Interviewer: How does a nanobody grip a helical surface where tryptophan and leucine lie among charged glutamates and arginines? That is the problem posed by our target, a ferritin-like diiron domain-containing protein from Chromatiales.

The target sequence is: MSMRSNSRVIGLLGRALQLEMESAQQHMTRASLVSLWGDQALADHLTRLSDEEMGHADLITRQMLLLGYAPPGLSLNPVRPGRNPDEILALSRAHEWETVRFYEESANWFRRFQPDETGALFAHLLEQELGHVRQLGG

The starting nanobody is: QVQLVESGGGLVQPGGSLRLSCAASGFTFSDSYMTWVRQAPGKGPEWIAVILSSGYTDRTDSTKGRFTISRDNAKNTLYLQMTSLKPEDTALYYCAKHDGSVSGLYYRGPGTQVTVSS

A model of the two together, with the target as the first chain:
Amino acid sequence: MSMRSNSRVIGLLGRALQLEMESAQQHMTRASLVSLWGDQALADHLTRLSDEEMGHADLITRQMLLLGYAPPGLSLNPVRPGRNPDEILALSRAHEWETVRFYEESANWFRRFQPDETGALFAHLLEQELGHVRQLGG
Amino acid sequence: QVQLVESGGGLVQPGGSLRLSCAASGFTFSDSYMTWVRQAPGKGPEWIAVILSSGYTDRTDSTKGRFTISRDNAKNTLYLQMTSLKPEDTALYYCAKHDGSVSGLYYRGPGTQVTVSS
Repeated sequence: MSMRSNSRVIGLLGRALQLEMESAQQHMTRASLVSLWGDQALADHLTRLSDEEMGHADLITRQMLLLGYAPPGLSLNPVRPGRNPDEILALSRAHEWETVRFYEESANWFRRFQPDETGALFAHLLEQELGHVRQLGG
Repeated sequence: QVQLVESGGGLVQPGGSLRLSCAASGFTFSDSYMTWVRQAPGKGPEWIAVILSSGYTDRTDSTKGRFTISRDNAKNTLYLQMTSLKPEDTALYYCAKHDGSVSGLYYRGPGTQVTVSS
């Protein structure tokens, strides 16, 4: 691994991990809330998204360990649970779009400056997060 | 101010083809994420496809293999090439500008009607 570009790469992986853990927590909280409201179909959907985000966090964690780094402690943004199903979907889409922007910018940087396995991971995660935006209604 | 104007809709027989256009102005088109959305009478909006500023695309399963999103940044124009049209594709089609996490608002055009009927 390049010693000089490791700090940028580790920083990007750390940010990715933060975004995925935030998303998992947000989806899980919203799933529980809409389940309490009696909307089990939406709850099941949000639960699947939360599970997929934790799978992404696992992939990111594994990549950090392969590079010789333990994942950092995280400070997650407060959960915004939403007041009704439309707001919940809008908040969830907004978070997914923030994550898409991050992965597109990061994948583009890797493609241009350091095409490697971490870059390939970010491109894969970009594709997955676009799928989440699609599942949330765009 | 953001302006989006769709065109290219019309009446077409099942199995036919149409190309929709969306003329954009009032923002830096090449930096934007652009989306096609449709709305059939009495139904909610259905996201169809997105194209990112990098050119990366994604699409819904219901139109996969039949609809293709593309962009021409020199002409500030978004396209939707539709083939193998079915009656269930009948809807008002809108382009929309997304700026992901920074916007809770979608900027949409007035739409162009696509009617698929024998």

Designer: It has to cover the greasy patches while giving nearby polar groups suitable partners. All structures and changes in binding here come from computation, not experiment. Numbering runs sequentially along each chain and follows no antibody scheme.

Interviewer: We compare each variant with the incumbent, the best design so far. What does S32H do in the binder's CDR1?

Designer: Ser32 has no consistent contact with the target. The variant is a poorer predicted binder. Its placement on the target is too uncertain for contacts to explain why, and serine stays.

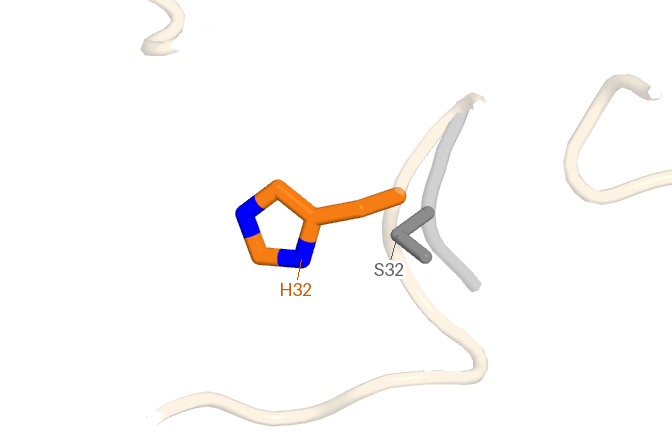
The S32H site, with no target residue near enough to draw; close-ups show the old side chain in gray, the new in orange and target residues in blue. The close-ups each come from a single predicted structure, whose polar contacts are dashed; the text counts only contacts that most of the models share.

Interviewer: What about S54Y, in CDR2?

Designer: Ser54 rests against the target's Glu104 and hydrogen-bonds to it through both side chain and backbone. With tyrosine the modelled interface improves greatly, and this becomes the incumbent. Tyr54 keeps the backbone bond, adds another to target Arg111, and lies against Glu104, Glu105 and Asn108. The binder's Tyr56 also gains contacts on that helix, while its Ser53 loses a hydrogen bond. The ring probably covers surface that serine cannot reach.

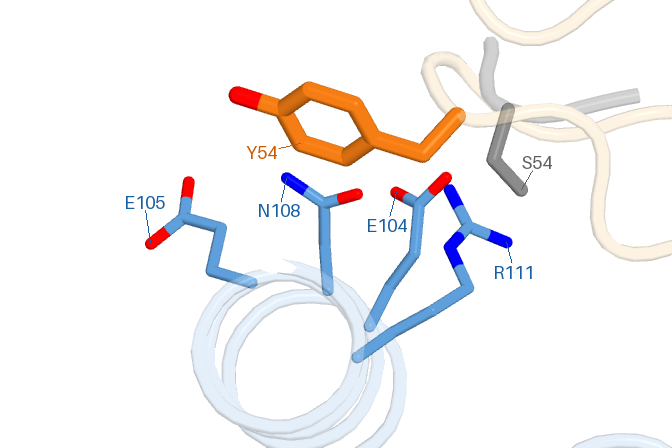
S54Y beside target residues Glu104, Glu105, Asn108 and Arg111.

Interviewer: How does Y33R fare in CDR1?

Designer: Tyr33 leans on the target's Trp97 and hydrogen-bonds to its Glu104. Arginine is predicted to be severely damaging. No reliable bound arrangement emerges, so any explanation is tentative, but the replacement removes an aromatic ring and may bring positive charge close to target Arg101.

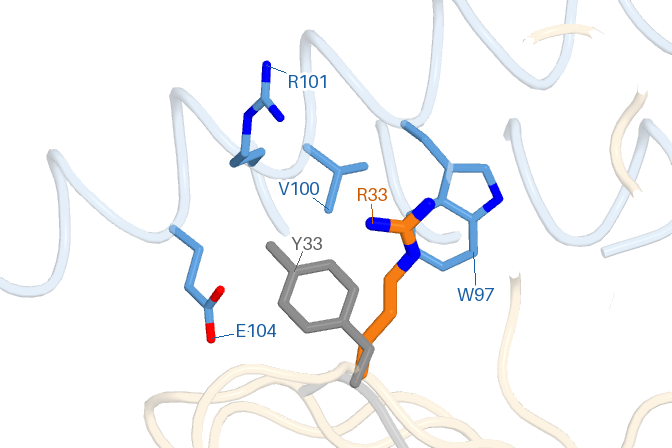
Y33R with target residues Trp97, Val100, Arg101 and Glu104.

Interviewer: And S53T, in CDR2?

Designer: Ser53 makes a backbone hydrogen bond to target Glu104. Threonine is predicted to be tolerated, with no real gain. It keeps that bond and adds one from its side chain, while the binder's His98 loses its bond to target Trp97. An extra hydrogen bond need not help, since both partners must give up water to form it. Serine remains.

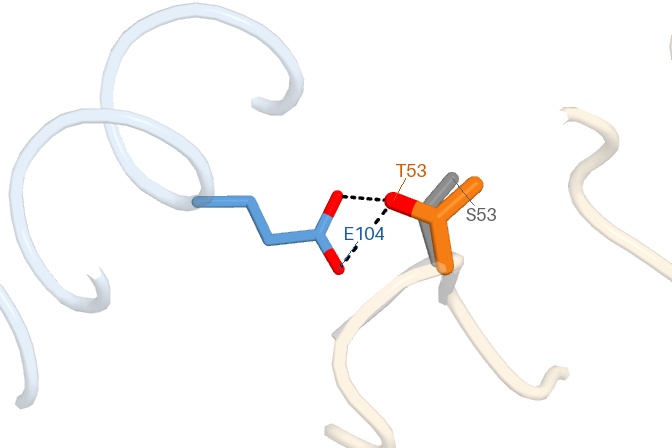
S53T next to the target's Glu104.

Interviewer: What happens with Y54H?

Designer: Tyr54 covers target Glu104, Glu105 and Asn108, with backbone bonds to Glu104 and Arg111. The calculation rates histidine about equally. It preserves both backbone bonds, still lies against Glu104 and Asn108, and now hydrogen-bonds to Glu105. Binder His98 again loses its bond to target Trp97. Another flat, polar ring seems able to do the job, though the incumbent keeps tyrosine.

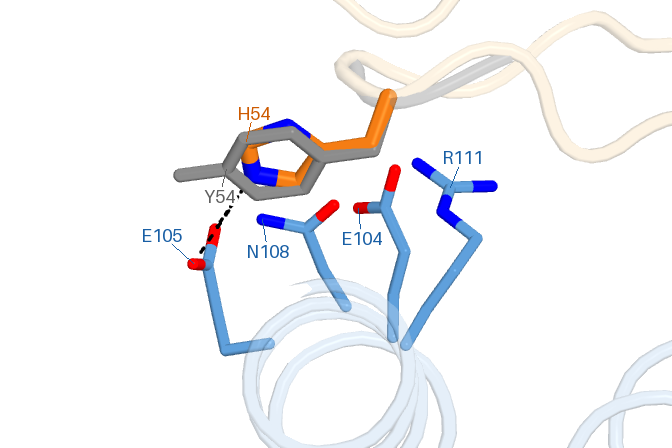
Y54H among target residues Glu104, Glu105, Asn108 and Arg111.

Interviewer: And Y54L at the same position?

Designer: This exchanges the ring lying along target Glu104, Glu105 and Asn108 for a branched hydrocarbon. The variant is predicted to bind more weakly. Leucine still touches Glu104 and Asn108 but loses Glu105 and the bond to Arg111. New contacts from the binder's Leu52 and Ser53 do not make up the difference. Hydrophobic bulk alone apparently suits this polar stretch less well than a ring.

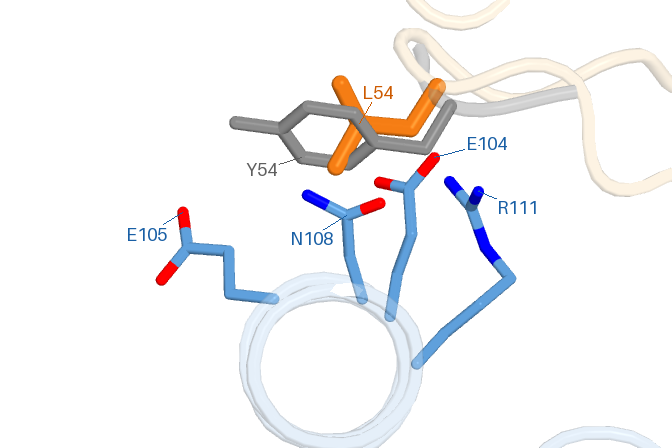
Y54L with the target's Glu104, Glu105, Asn108 and Arg111.

Interviewer: In CDR3, what does H98F do?

Designer: His98 sits against target Trp97 and hydrogen-bonds to it. Phenylalanine is strongly disfavored by the calculation. It touches Trp97 without that bond, and the binder's Tyr54 and Tyr56 lose their bonds to target Arg111 and Asn108, respectively. The Trp97 bond disappears at no evident cost in other variants, so I suspect the larger ring fits poorly and shifts the binder.

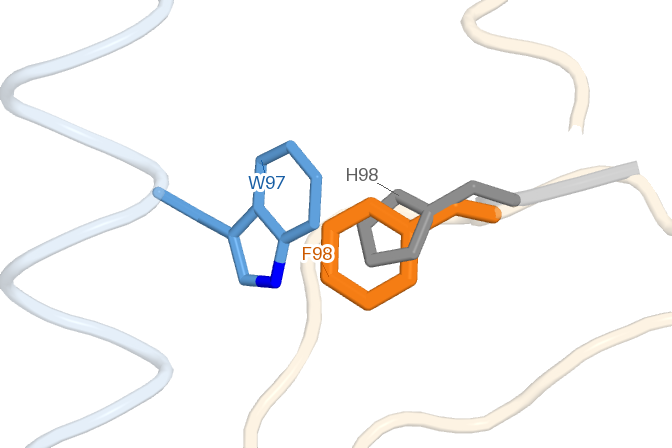
H98F beside the target's Trp97.

Interviewer: How about Y56T, back in CDR2?

Designer: Tyr56 contacts target Glu104, Ala107 and Leu126, and hydrogen-bonds to the backbone of Ala107 and Asn108. The threonine variant is a better predicted binder and becomes the incumbent. Thr56 touches only Leu126, and binder Tyr54 loses its Glu105 and Arg111 contacts. However, the binder's Val50 now meets target Leu130, and its Asp58 settles against target Arg134. A smaller residue may let this side of the nanobody sit closer.

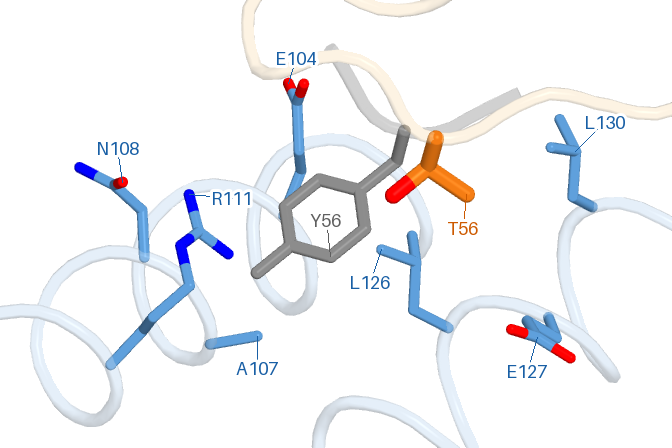
Y56T with nearby target residues, including Glu104, Ala107, Asn108, Leu126 and Leu130.

Interviewer: What comes of D58Y, further along CDR2?

Designer: Asp58 lies against target Leu130 and Arg134, forming a salt bridge with the arginine. The modelled interface deteriorates with tyrosine. The ring touches both residues and target Gly131 too, but the salt bridge is gone, as is the contact between binder Val50 and Leu130. Pairing the arginine's charge seems worth more than covering extra surface.

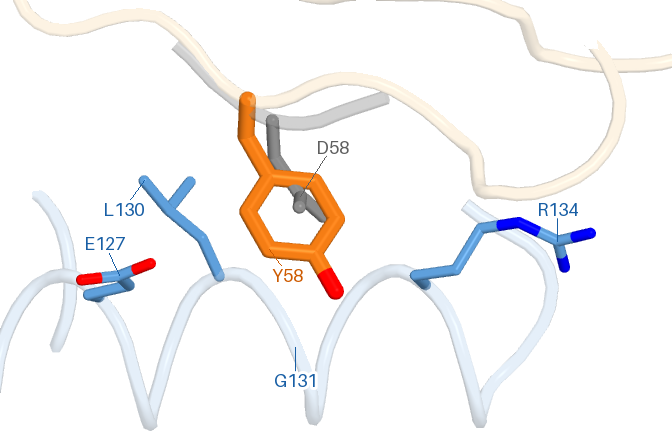
D58Y with target residues Glu127, Leu130, Gly131 and Arg134.

Interviewer: What is the effect of Y33A?

Designer: In this incumbent, Tyr33 spans target Trp97, Arg101 and Glu104 and hydrogen-bonds to the glutamate. The alanine variant is predicted to bind far more weakly. Only the Trp97 contact survives at this position. The binder's Val50 and Leu52 now touch that tryptophan too, but they apparently cannot stand in for a side chain offering both a broad ring and a hydroxyl.

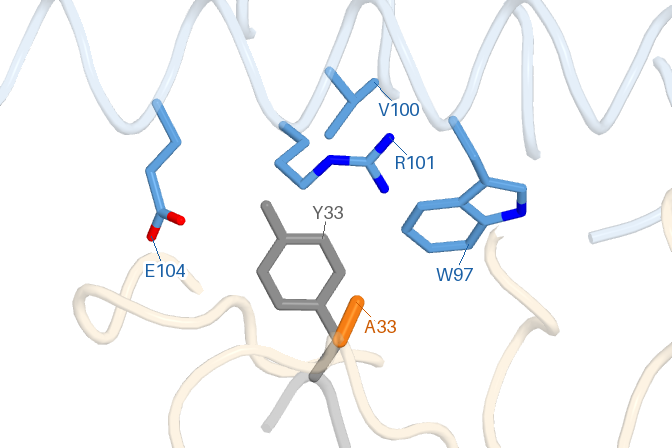
Y33A beside target residues Trp97, Val100, Arg101 and Glu104.

Interviewer: And V50I, at the start of CDR2?

Designer: Val50 touches target Leu130. Predicted binding is essentially unchanged with isoleucine. The longer side chain reaches target Trp97 as well, and binder Leu52 picks up target Leu126. There seems to be room for another carbon but little reward, so valine stays.

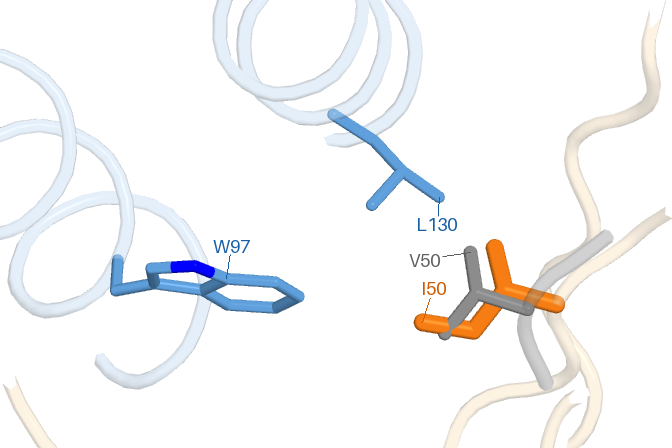
V50I with the target's Trp97 and Leu130.

Interviewer: What does the calculation make of Y54E?

Designer: Tyr54 now rests on target Glu104 and Asn108, with its backbone bonded to Glu104. Glutamate is disfavored. It keeps the backbone bond and the Asn108 contact and forms a salt bridge with target Arg111, but no longer nestles against Glu104. That bridge probably cannot repay the loss of the ring, especially with target glutamates nearby.

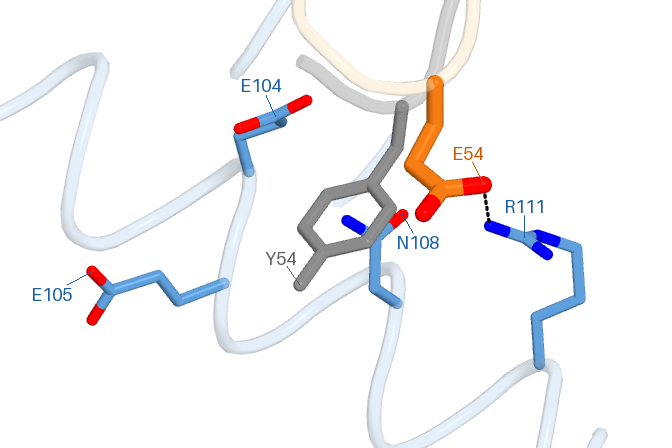
Y54E near target residues Glu104, Glu105, Asn108 and Arg111.

Interviewer: How does T57M compare, also in CDR2?

Designer: Thr57 only grazes target Leu130. The modelled interface neither improves nor deteriorates. Methionine makes the same glancing contact, suggesting that this side chain contributes little, and the replacement is not carried forward.

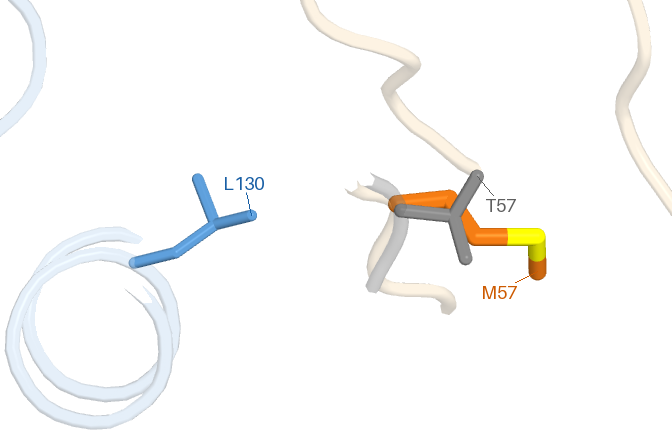
T57M near the target's Leu130.

Interviewer: What about S101D, in CDR3?

Designer: The binder's Ser101 has no lasting partner on the target. Aspartate is predicted to be tolerated, without benefit. It finds no regular partner either, and binder Val50 slips off target Leu130. The new charge presumably stays in water, and the incumbent stands.

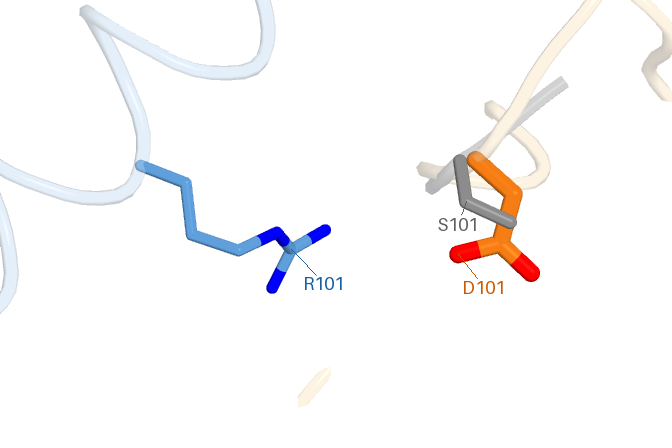
The binder replacement S101D with the target's Arg101.

Interviewer: And Y33E?

Designer: This removes the tyrosine that covers target Trp97, Arg101 and Glu104 and bonds to Glu104. The result is a poorer predicted binder. Glu33 still touches Trp97 and forms a salt bridge with Arg101, but loses Glu104. The binder's CDR2 gains hydrogen bonds to that glutamate while losing some packing against target Leu130 and Arg134. The charge pair may explain why the predicted penalty is smaller than with alanine.

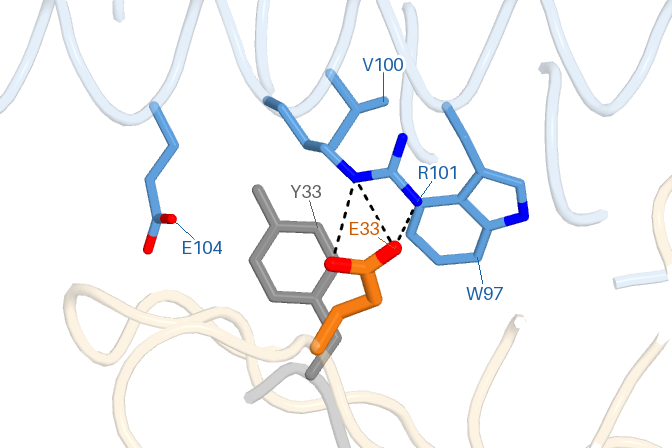
Y33E among target residues Trp97, Val100, Arg101 and Glu104.

Interviewer: What does Y54L do now that the binder carries Thr56?

Designer: Here Tyr54 contacts target Glu104 and Asn108. Leucine is again predicted to be damaging. It retains both contacts and the backbone bond to Glu104, although binder Val50 loses target Leu130. The contacts at position 54 do not explain the difference, but the same result in two backgrounds supports a preference for a ring.

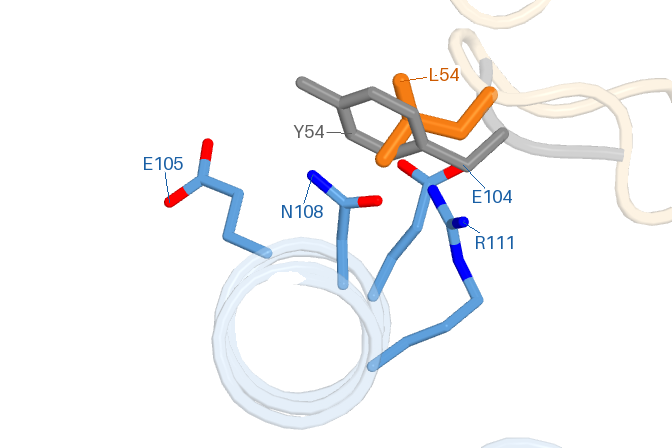
Y54L in the Thr56 background, with target residues Glu104, Glu105, Asn108 and Arg111.

Interviewer: How does H98V fare?

Designer: In the incumbent, His98 touches target Trp97 without a hydrogen bond. The valine variant is predicted to bind more tightly and takes over as incumbent. Val98 keeps the Trp97 contact, and the binder's Val102 now reaches target Leu91. Taken with the phenylalanine result, this suggests that a compact nonpolar residue lets CDR3 settle against the helix.

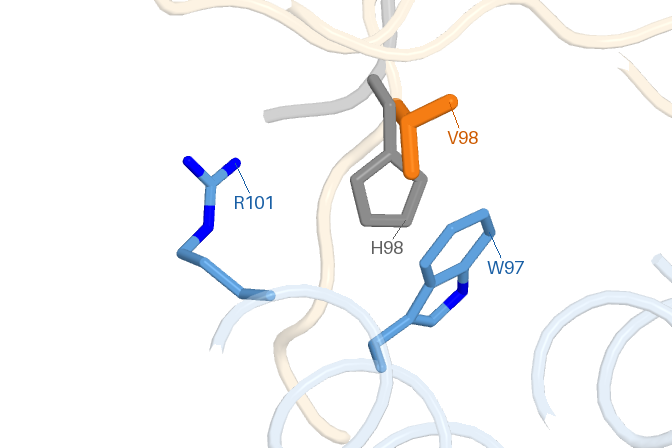
H98V beside target residues Trp97 and Arg101.

Interviewer: Which design comes out best overall?

Designer: The one combining S54Y, Y56T and H98V. It is a far better predicted binder than the start, and its interface is modelled with confidence.

Its sequence is: QVQLVESGGGLVQPGGSLRLSCAASGFTFSDSYMTWVRQAPGKGPEWIAVILSYGTTDRTDSTKGRFTISRDNAKNTLYLQMTSLKPEDTALYYCAKVDGSVSGLYYRGPGTQVTVSS

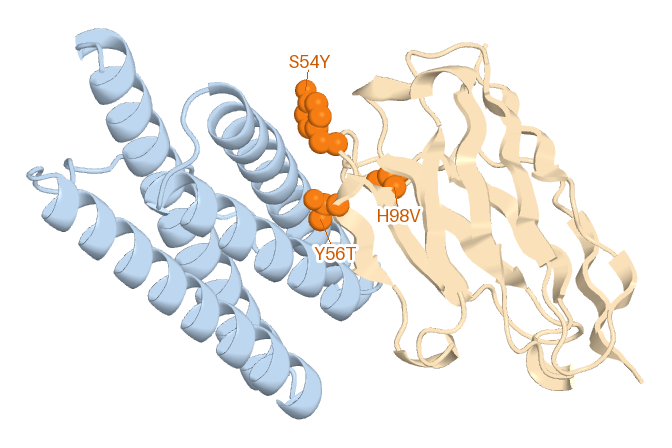
The whole final complex, with the target in pale blue, the binder in pale orange and the side chains changed by S54Y, Y56T and H98V as orange spheres.

Interviewer: So what does this target want from a binder?

Designer: The predictions favor a binder organized around the target's Trp97 and Glu104. Binder Tyr33 engages both, while the backbone at positions 53 and 54 hydrogen-bonds to the glutamate. Position 54 does best with a polar ring, either tyrosine or histidine. Compact side chains are preferred at binder positions 56 and 98, with threonine against target Leu126 and valine against Trp97. The binder's Val50 and Leu52 provide hydrophobic cover for target Leu130, and its Asp58 pairs with target Arg134.

The calculations argue against trading Tyr33 for a small or charged residue, putting serine, leucine or glutamate at 54, or placing histidine at 32, tyrosine at 58 or phenylalanine at 98. They are indifferent to the replacements tried at binder positions 50, 53, 57 and 101. On this surface, they appear to reward a side chain of suitable shape more than one that simply adds contacts.